# Mutating a nanobody against a peptidase S24/S26 domain protein

The starting design is a nanobody (VHH) of 118 residues, modelled with its three CDR loops and part of its framework against a peptidase S24/S26A/S26B/S26C domain-containing protein from Paramagnetospirillum marisnigri. All structures and rankings here are computed, and none has been checked by experiment.

Target sequence: MRGSLPVYGVAACHNGHSGFEMNTGEVVDRVTCPPALAAVKGAYGLYAVDDSMEPRYFHGELLYVNPAKPAQAGSFVVIQFRPEHEGGAIRAIVKRLVKRTPTKLTVEQYNPPGTFDVDADEVMSVHRIMNGDELF

Starting nanobody: QVKLEESGGGLVQAGGSLRLSCAASGRTFSIIFMGWFRQTPGKERELVAAIKFSDGRTHYADSVKGRFTISRDNAKSTVYLQMNSLKPEDTAVYYCAADVPGSTGMYWGPGTQVTVSS

Folding the sequences together gives this model.
Amino acid sequence: MRGSLPVYGVAACHNGHSGFEMNTGEVVDRVTCPPALAAVKGAYGLYAVDDSMEPRYFHGELLYVNPAKPAQAGSFVVIQFRPEHEGGAIRAIVKRLVKRTPTKLTVEQYNPPGTFDVDADEVMSVHRIMNGDELF
Amino acid sequence: QVKLEESGGGLVQAGGSLRLSCAASGRTFSIIFMGWFRQTPGKERELVAAIKFSDGRTHYADSVKGRFTISRDNAKSTVYLQMNSLKPEDTAVYYCAADVPGSTGMYWGPGTQVTVSS
């Protein structure tokens, strides 16, 4: 059984912050929910907002996100950071997860190419982005 | 796994052209994109051009737009980089790369030197 999948609003971060801000209180689109996400509570979509993951994800490409599926080394993920204040927008990034330890996540991007570490204490969540072959 | 092999590098005068080729072998049916990165000694590697296999969308670095064209042989997992109007600033080692689902990094070729003399 399939329903609609909400696509949440995103915006570029202001000066000094990488990534984008998510607003889960703002549904900017609804798309047909793929079979693989039909029973997943909290599944959502995002339109990619920058070009750091090109050519894997182009600006404006629809990303299908499964917050319940574990992310492993090699997974593409939405990493959400702890907000500074109650009700604030959630800052997030989209990257490939290279490895994860109790203290840090090592992530990769393509444009510019490189890896960098994120302190685990700053991370609120890691949500798995689904590949096309996993969705249909 | 995927193995990549570049060819076509060399020495060329400014204003000239070169065509790089990258052949992929192995589990090539799962390749998501292939592309070219370049690196000058002492500097970080940069993305030059890439093509996404599912829909043919392309990416080009601003420094090469209008001069370089990436293309793909539909019958093979081979990509080409046509480099026109070459400048000394294009001198670098050019690496072919491919991305596949589930890998913890990209697959890289050994690189091919491109040298543009004035």
């Amino acid at each position: 059984m399939r329903g609609s999948l909400p696509v949440y609003g995103v915006a570029a971060c202001h000066n000094g912050h990488s990534g984008f801000e998510m607003n889960t209180g703002e549904v900017v689109d609804r798309v047909t929910c793929p079979p693989a996400l039909a029973a997943v509570k909290g599944a959502y979509g995002l339109y990619a907002v920058d070009d750091s993951m090109e050519p894997r994800y182009f600006h404006g490409e629809l990303l299908y996100v499964n917050p319940a599926k574990p992310a492993q080394a090699g997974s593409f993920v939405v990493i959400q950071f702890r907000p500074e204040h109650e009700g604030g927008a959630i800052r997030a990034i989209v990257k490939r997860l290279v490895k994860r330890t109790p203290t840090k996540l090592t992530v990769e991007q393509y444009n510019p190419p490189g890896t960098f570490d994120v302190d685990a204490d700053e991370v609120m969540s890691v949500h798995r982005i689904m590949n096309g072959d996993e969705l249909f | 796994q995927v193995k990549l092999e570049e060819s076509g590098g060399g020495l060329v005068q400014a204003g000239g052209s070169l065509r790089l080729s990258c052949a992929a072998s192995g589990r090539t049916f799962s390749i998501i994109f292939m592309g070219w990165f370049r690196q000058t000694p002492g500097k970080e590697r940069e993305l030059v051009a890439a093509i996404k296999f599912s829909d043919g969308r392309t990416h080009y670095a601003d420094s090469v737009k209008g001069r370089f064209t990436i293309s793909r042989d539909n019958a093979k997992s081979t990509v080409y980089l046509q480099m026109n109007s070459l400048k000394p600033e294009d001198t670098a080692v050019y690496y072919c790369a491919a991305d596949v689902p589930g890998s913890t990094g990209m697959y890289w070729g050994p690189g091919t030197q491109v040298t543009v003399s004035s």

Numbering is sequential along each chain rather than by an antibody scheme, and residues belong to the nanobody unless marked as the target's.

In CDR1, Phe33 lies against target Pro55, Arg56 and Tyr110, with Ile32 also meeting target Arg56. In CDR2, Ala50 touches target Pro55, while Lys52, Arg57 and His59 gather around target Phe58. Lys52 also forms a salt bridge with target Glu61 and a hydrogen bond to the backbone of target Arg56, and His59 bonds to target Glu54.

In CDR3, Asp99 pairs with target Arg96 and hydrogen bonds to target Tyr110. The Ser103 backbone also bonds to that arginine, Thr104 rests on target Ala73, and Met106 on target Tyr110. Framework residues Phe37 and Leu47 meet target Pro113 and Asn111, respectively. Each step mutates the current lead, initially this design, and is compared with it.

Step 1. Phe33Pro with Ser103Glu ranks lower. Proline keeps none of the aromatic ring's contacts, and Glu103 only grazes target Asn131 instead of bonding to target Arg96. The nanobody shifts, bringing Met34 and Phe37 onto target Pro55 but breaking the Asp99 salt bridge and the bond from Lys52 to the target backbone. Either mutation could drive this movement.

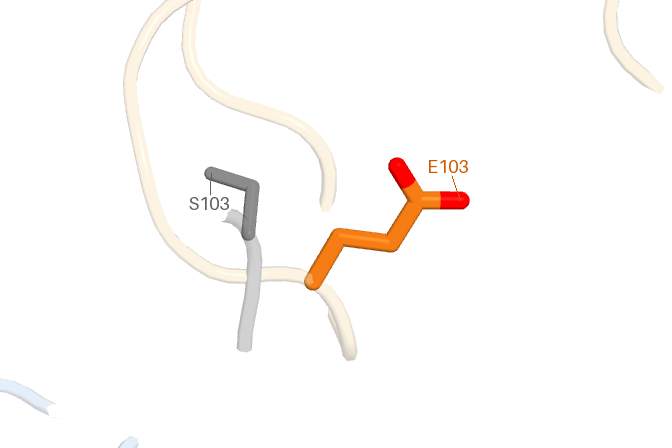
Ser103Glu with the old binder laid onto the new pose, the old side chain gray and the new one orange; target residues, blue in these close-ups, are too distant to be drawn here. Only one of the repeated predictions is pictured each time, with dashes for its possible hydrogen bonds; the text goes by what most predictions agree on, which may be fewer bonds.

Step 2. Phe33Thr with Asp99Gln ranks far lower, and the nanobody cannot be placed reliably. Threonine offers much less surface than phenylalanine, and neutral glutamine cannot form a salt bridge with target Arg96, so both changes may contribute.

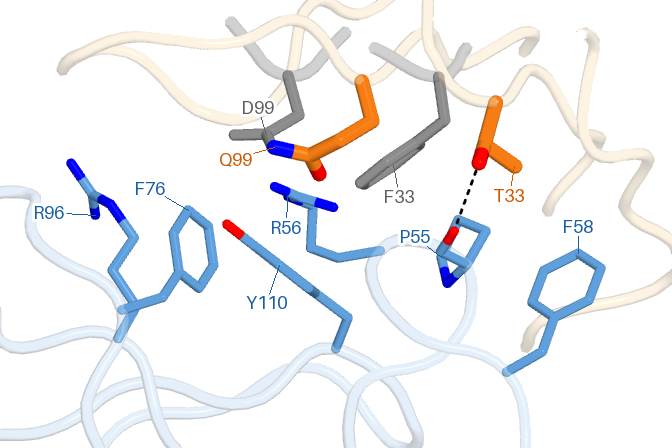
Phe33Thr and Asp99Gln among target Pro55, Arg56, Arg96 and Tyr110.

Step 3. A far lower rank follows Arg57Tyr with Thr104Arg. Tyrosine still meets target Phe58, but Arg104 leaves target Ala73 and only brushes target Arg96. Ser103 takes over the alanine contact, Gly102 gains a backbone bond to target Arg96, and Leu47 loses target Asn111. A long cation may fit poorly beside the target's arginine, forcing CDR3 to adjust.

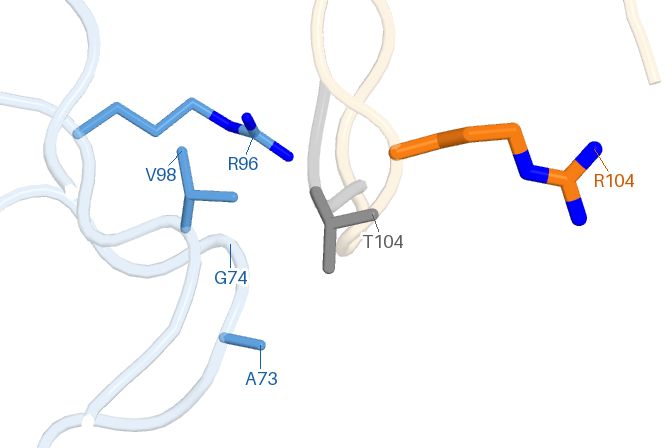
Thr104Arg near target Ala73, Gly74, Arg96 and Val98.

Step 4. The variant carrying Phe29Asp and Phe33Thr ranks far lower. Position 29, in CDR1, has no stable contact before or after. Thr33 touches target Pro55 and bonds to its backbone, but no longer reaches target Arg56 or Tyr110, and both Asp99 and Ser103 lose their hold on target Arg96. The new hydrogen bond seems a poor exchange for a ring spanning both target loops, although Asp29 could also disturb CDR1.

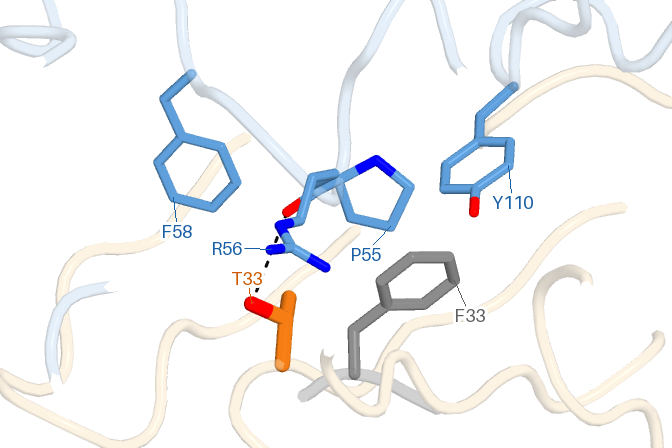
Phe33Thr beside target Pro55, Arg56, Phe58 and Tyr110.

Step 5. Lys52Leu and Gly105Val together rank far lower, with no dependable binding pose. Leucine lacks the charged tip with which lysine engages target Glu61 and the backbone of target Arg56. Valine may also restrict CDR3, where glycine only skims target Arg96 and Glu108.

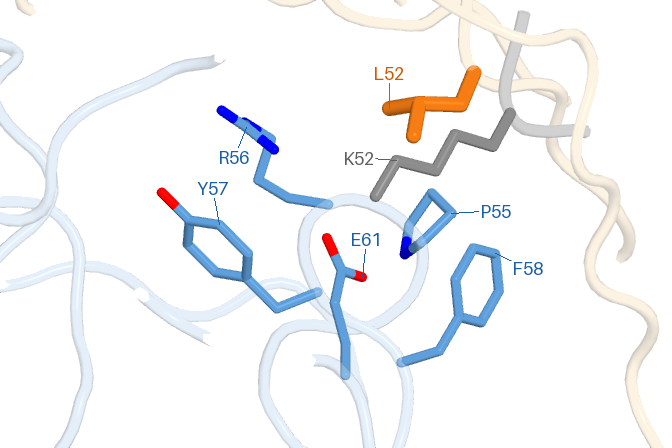
Lys52Leu with target Arg56, Phe58 and Glu61.

Step 6. With Arg57Leu and Val100Trp, the design ranks lower. Leucine keeps the contact with target Phe58, and tryptophan in CDR3, despite its size, remains as marginal to target Arg96 as valine. The contacts do not explain the decline.

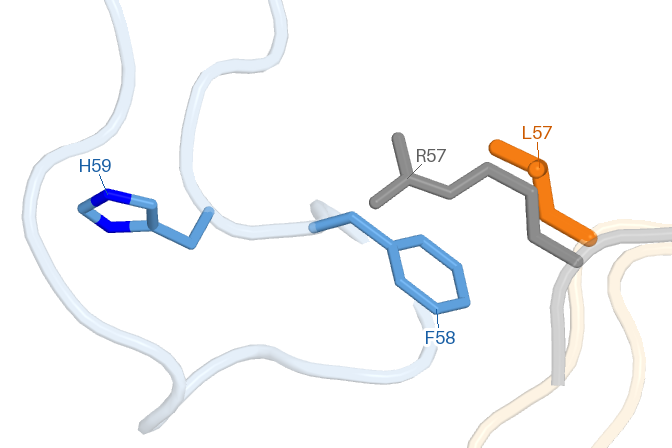
Arg57Leu next to target Phe58 and His59.

Step 7. Gly105Arg with Met106Leu ranks higher and becomes the current lead. The contacts at these positions change little and offer no clear cause: Arg105 is only lightly in touch with target Arg96 and Glu108, and Leu106 lies on target Tyr110 as methionine does. Leucine may present a less flexible surface to the ring, or arginine may benefit from the nearby glutamate, but the two effects cannot be separated.

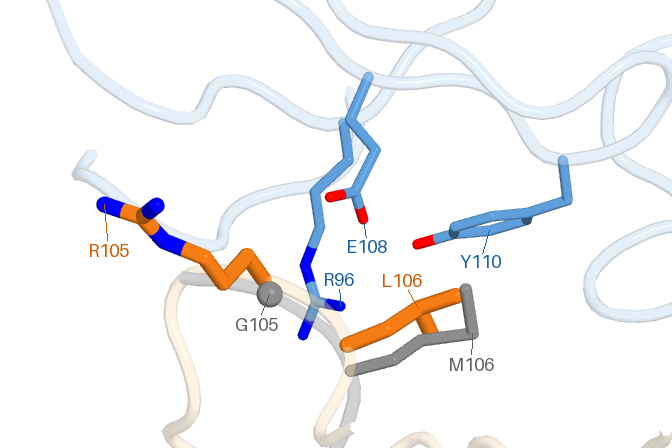
Gly105Arg and Met106Leu near target Arg96, Glu108 and Tyr110.

Step 8. Thr58Asp combined with the reversion Leu106Met ranks far lower. Position 58, in CDR2, stays at the fringe of target Phe58, and methionine still covers target Tyr110. Elsewhere, the current lead's contact between framework Arg45 and target Pro113 disappears, as does a hydrogen bond from Ser103 to target Arg96. This is consistent with a preference for leucine, but the added negative charge could equally be responsible.

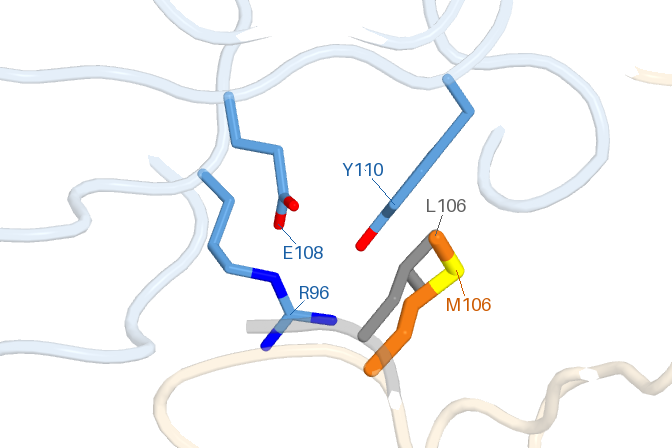
Leu106Met with target Arg96, Glu108 and Tyr110.

Step 9. Introducing His59Arg and Asp99Phe gives a far lower rank. Arg59 replaces a hydrogen bond to target Glu54 with salt bridges to both target Asp51 and Glu54. Phe99 lies against target Arg56, Phe76 and Arg96, but cannot balance the charge of either arginine. Ser103 loses a bond to target Arg96, Thor104 contact with target Ala73 is lost, and Arg45 leaves target Pro113. The new salt bridges apparently do not make up for these losses.

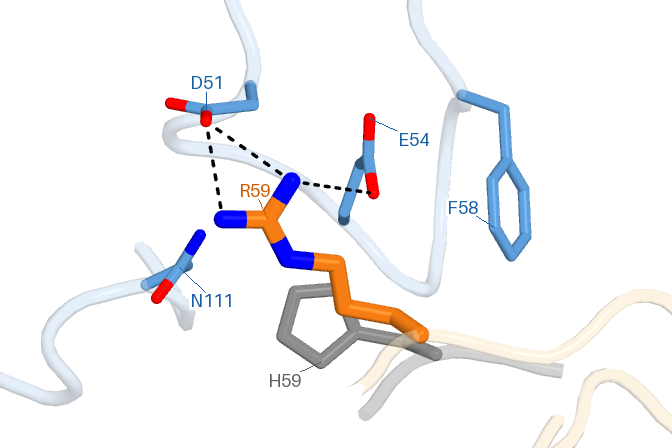
His59Arg beside target Asp51, Glu54, Phe58 and Asn111.

Step 10. Lys52Arg with Phe53Trp ranks higher, and both mutations join those of step 7 in the current lead. Arginine preserves the salt bridge to target Glu61, the bond to the backbone of target Arg56 and the contact with target Phe58. Like lysine, it sits near the positive side chain of target Arg56. Position 53 makes no lasting contact with either ring, while Thr104 gains a backbone bond to target Arg96. The broad guanidinium group may bridge its partners better, though tryptophan could act indirectly through the shape of CDR2.

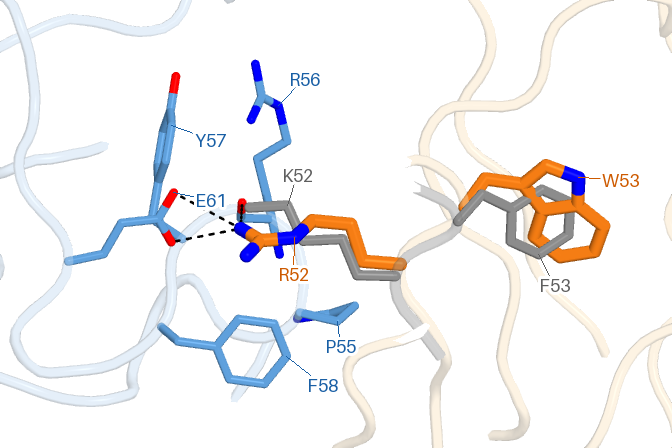
Lys52Arg and Phe53Trp near target Arg56, Phe58 and Glu61.

Step 11. Arg52Phe with Arg57Gln ranks far lower and yields no trustworthy placement. Both cations beside target Phe58 are removed. Phenylalanine could in principle stack with that ring, but like leucine in step 5 it can supply neither the salt bridge nor the side-chain hydrogen bond.

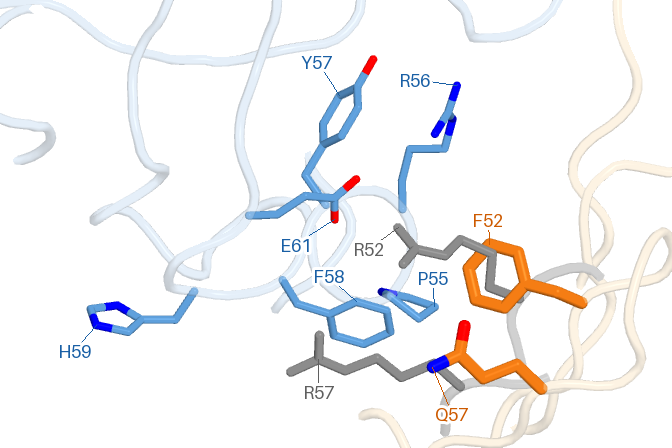
Arg52Phe and Arg57Gln with target Arg56, Phe58 and Glu61.

Step 12. The pair Ala50Gln and Arg105Glu ranks far lower, leaving the pose unresolved. Glutamine may be too large for the space alanine fills against target Pro55. Arg105 rests on target Val98 in the current lead, and reversing its charge could bring repulsion from nearby target Glu108.

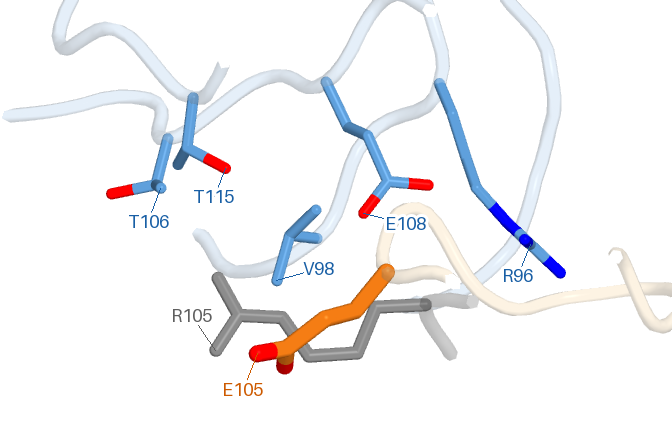
Arg105Glu, with the variant laid onto the earlier design's pose, near target Arg96, Val98 and Glu108.

Step 13. Phe33Tyr with Asp99Glu ranks far lower, again without a credible pose. Both mutations are conservative, adding a hydroxyl to the ring and a methylene to the acid. The result suggests that at least one of these sites needs an exact fit as well as the appropriate chemistry.

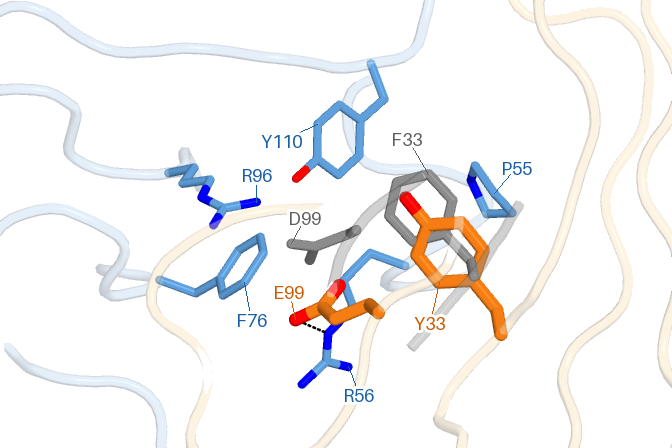
Phe33Tyr and Asp99Glu among target Pro55, Arg56, Arg96 and Tyr110.

Step 14. Arg52Phe, now with Ser103Gln, ranks far lower, and the arrangement of the complex is uncertain. Glutamine may be too long to reproduce serine's bonding to target Arg96. However, every variant with an uncharged residue at position 52 has lost its pose, whatever the accompanying mutation, which points toward the missing cation.

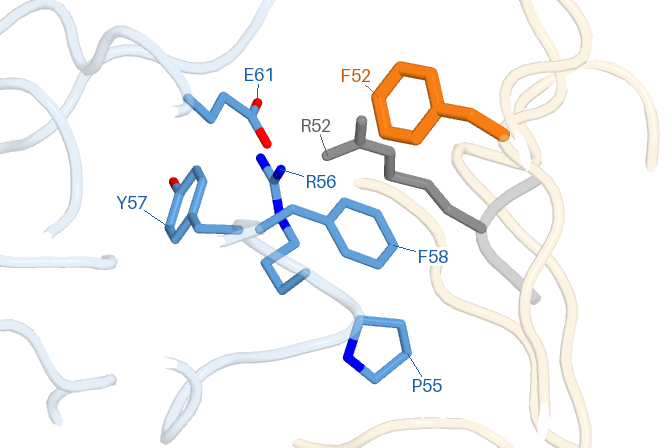
Arg52Phe against target Arg56, Phe58 and Glu61.

Step 15. The design with Asp99Phe and Thr104Asn ranks lower. Phe99 trades the salt bridge for packing against target Phe76 and Arg96, and Ser103 loses a bond to that arginine. Asn104 keeps the backbone bond to it but gives up target Ala73, perhaps for want of threonine's methyl group.

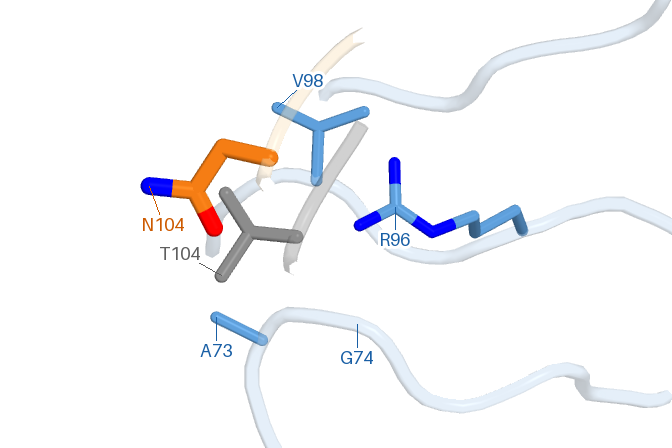
Thr104Asn near target Ala73, Gly74, Arg96 and Val98.

Step 16. Phe33Leu with Leu106Val ranks far lower, and no convincing pose emerges. Both positions stay hydrophobic but shrink, and both touch target Tyr110 in the current lead. Greasy character alone seems insufficient without the size and shape to cover that ring.

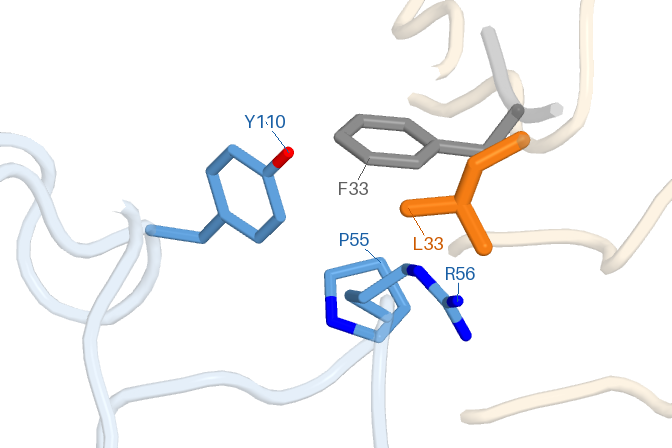
Phe33Leu with target Pro55, Arg56 and Tyr110.

Step 17. A lower rank results from Arg57Asn with Asp99Tyr. Asparagine still meets target Phe58, and Tyr99 settles against target Arg56, Phe76 and Arg96. The salt bridge goes, along with the same Arg45, Ser103 and Thr104 contacts lost in step 9. An aromatic ring thus finds room at position 99, but seemingly at the expense of the network around target Arg96.

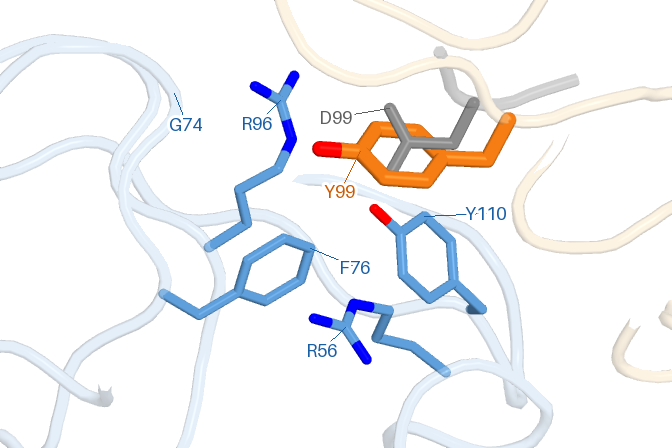
Asp99Tyr among target Arg56, Phe76, Arg96 and Tyr110.

Step 18. Phe33Thr with Thr104Leu ranks far lower and has no reliable pose. Leucine may crowd the approach to target Ala73, but every variant with Thr33 ranks far lower, so the loss of the ring may be explanation enough.

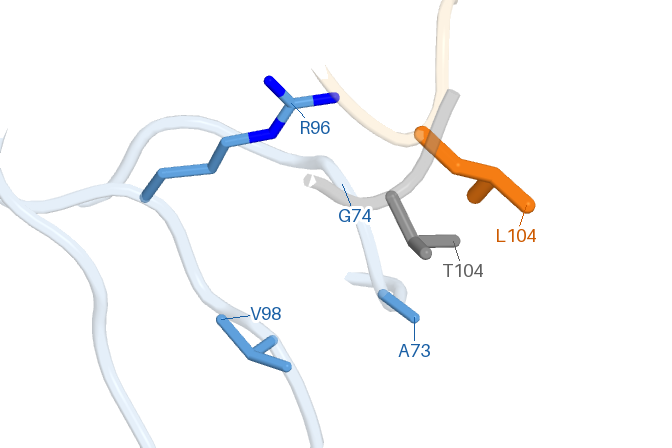
Thr104Leu beside target Ala73, Gly74, Arg96 and Val98.

The best design overall is that of step 10, carrying Lys52Arg, Phe53Trp, Gly105Arg and Met106Leu. It ranks far higher than the start, and its interface is predicted with confidence.

Final nanobody: QVKLEESGGGLVQAGGSLRLSCAASGRTFSIIFMGWFRQTPGKERELVAAIRWSDGRTHYADSVKGRFTISRDNAKSTVYLQMNSLKPEDTAVYYCAADVPGSTRLYWGPGTQVTVSS

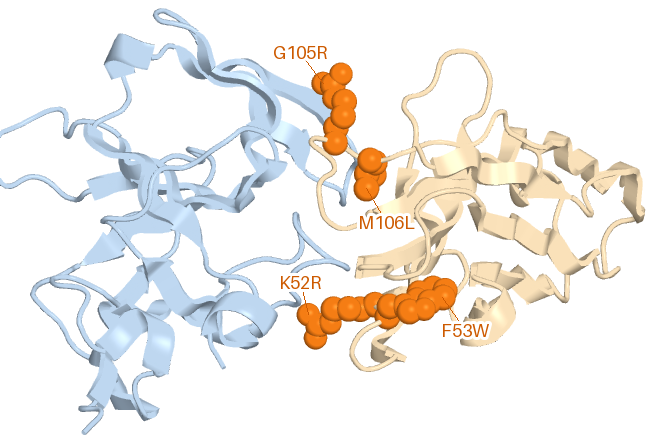
The whole final complex, with the target pale blue, the nanobody pale orange and the side chains that differ from the start as orange spheres.

Because mutations always come in pairs, the preferences of individual positions remain inferences. The predictions favor phenylalanine at position 33, spanning target Pro55, Arg56 and Tyr110, and a long cation at 52, arginine in the best design, joining target Glu61 to the backbone of target Arg56. They also favor a short acid, Asp99, at target Arg96, supported by small polar Ser103 and Thr104. Around this core, they favor Leu106 on target Tyr110, Arg105 by target Val98 and Glu108, compact Ala50 on target Pro55, Arg57 on target Phe58 and His59 at target Glu54.

The predictions disfavor replacing Phe33, removing the charge at 52 or 99, and enlarging positions 103 and 104. Even conservative mutations need care at this core, and new aromatic contacts or salt bridges are not predicted to pay when the existing bonds to target Arg96 are lost.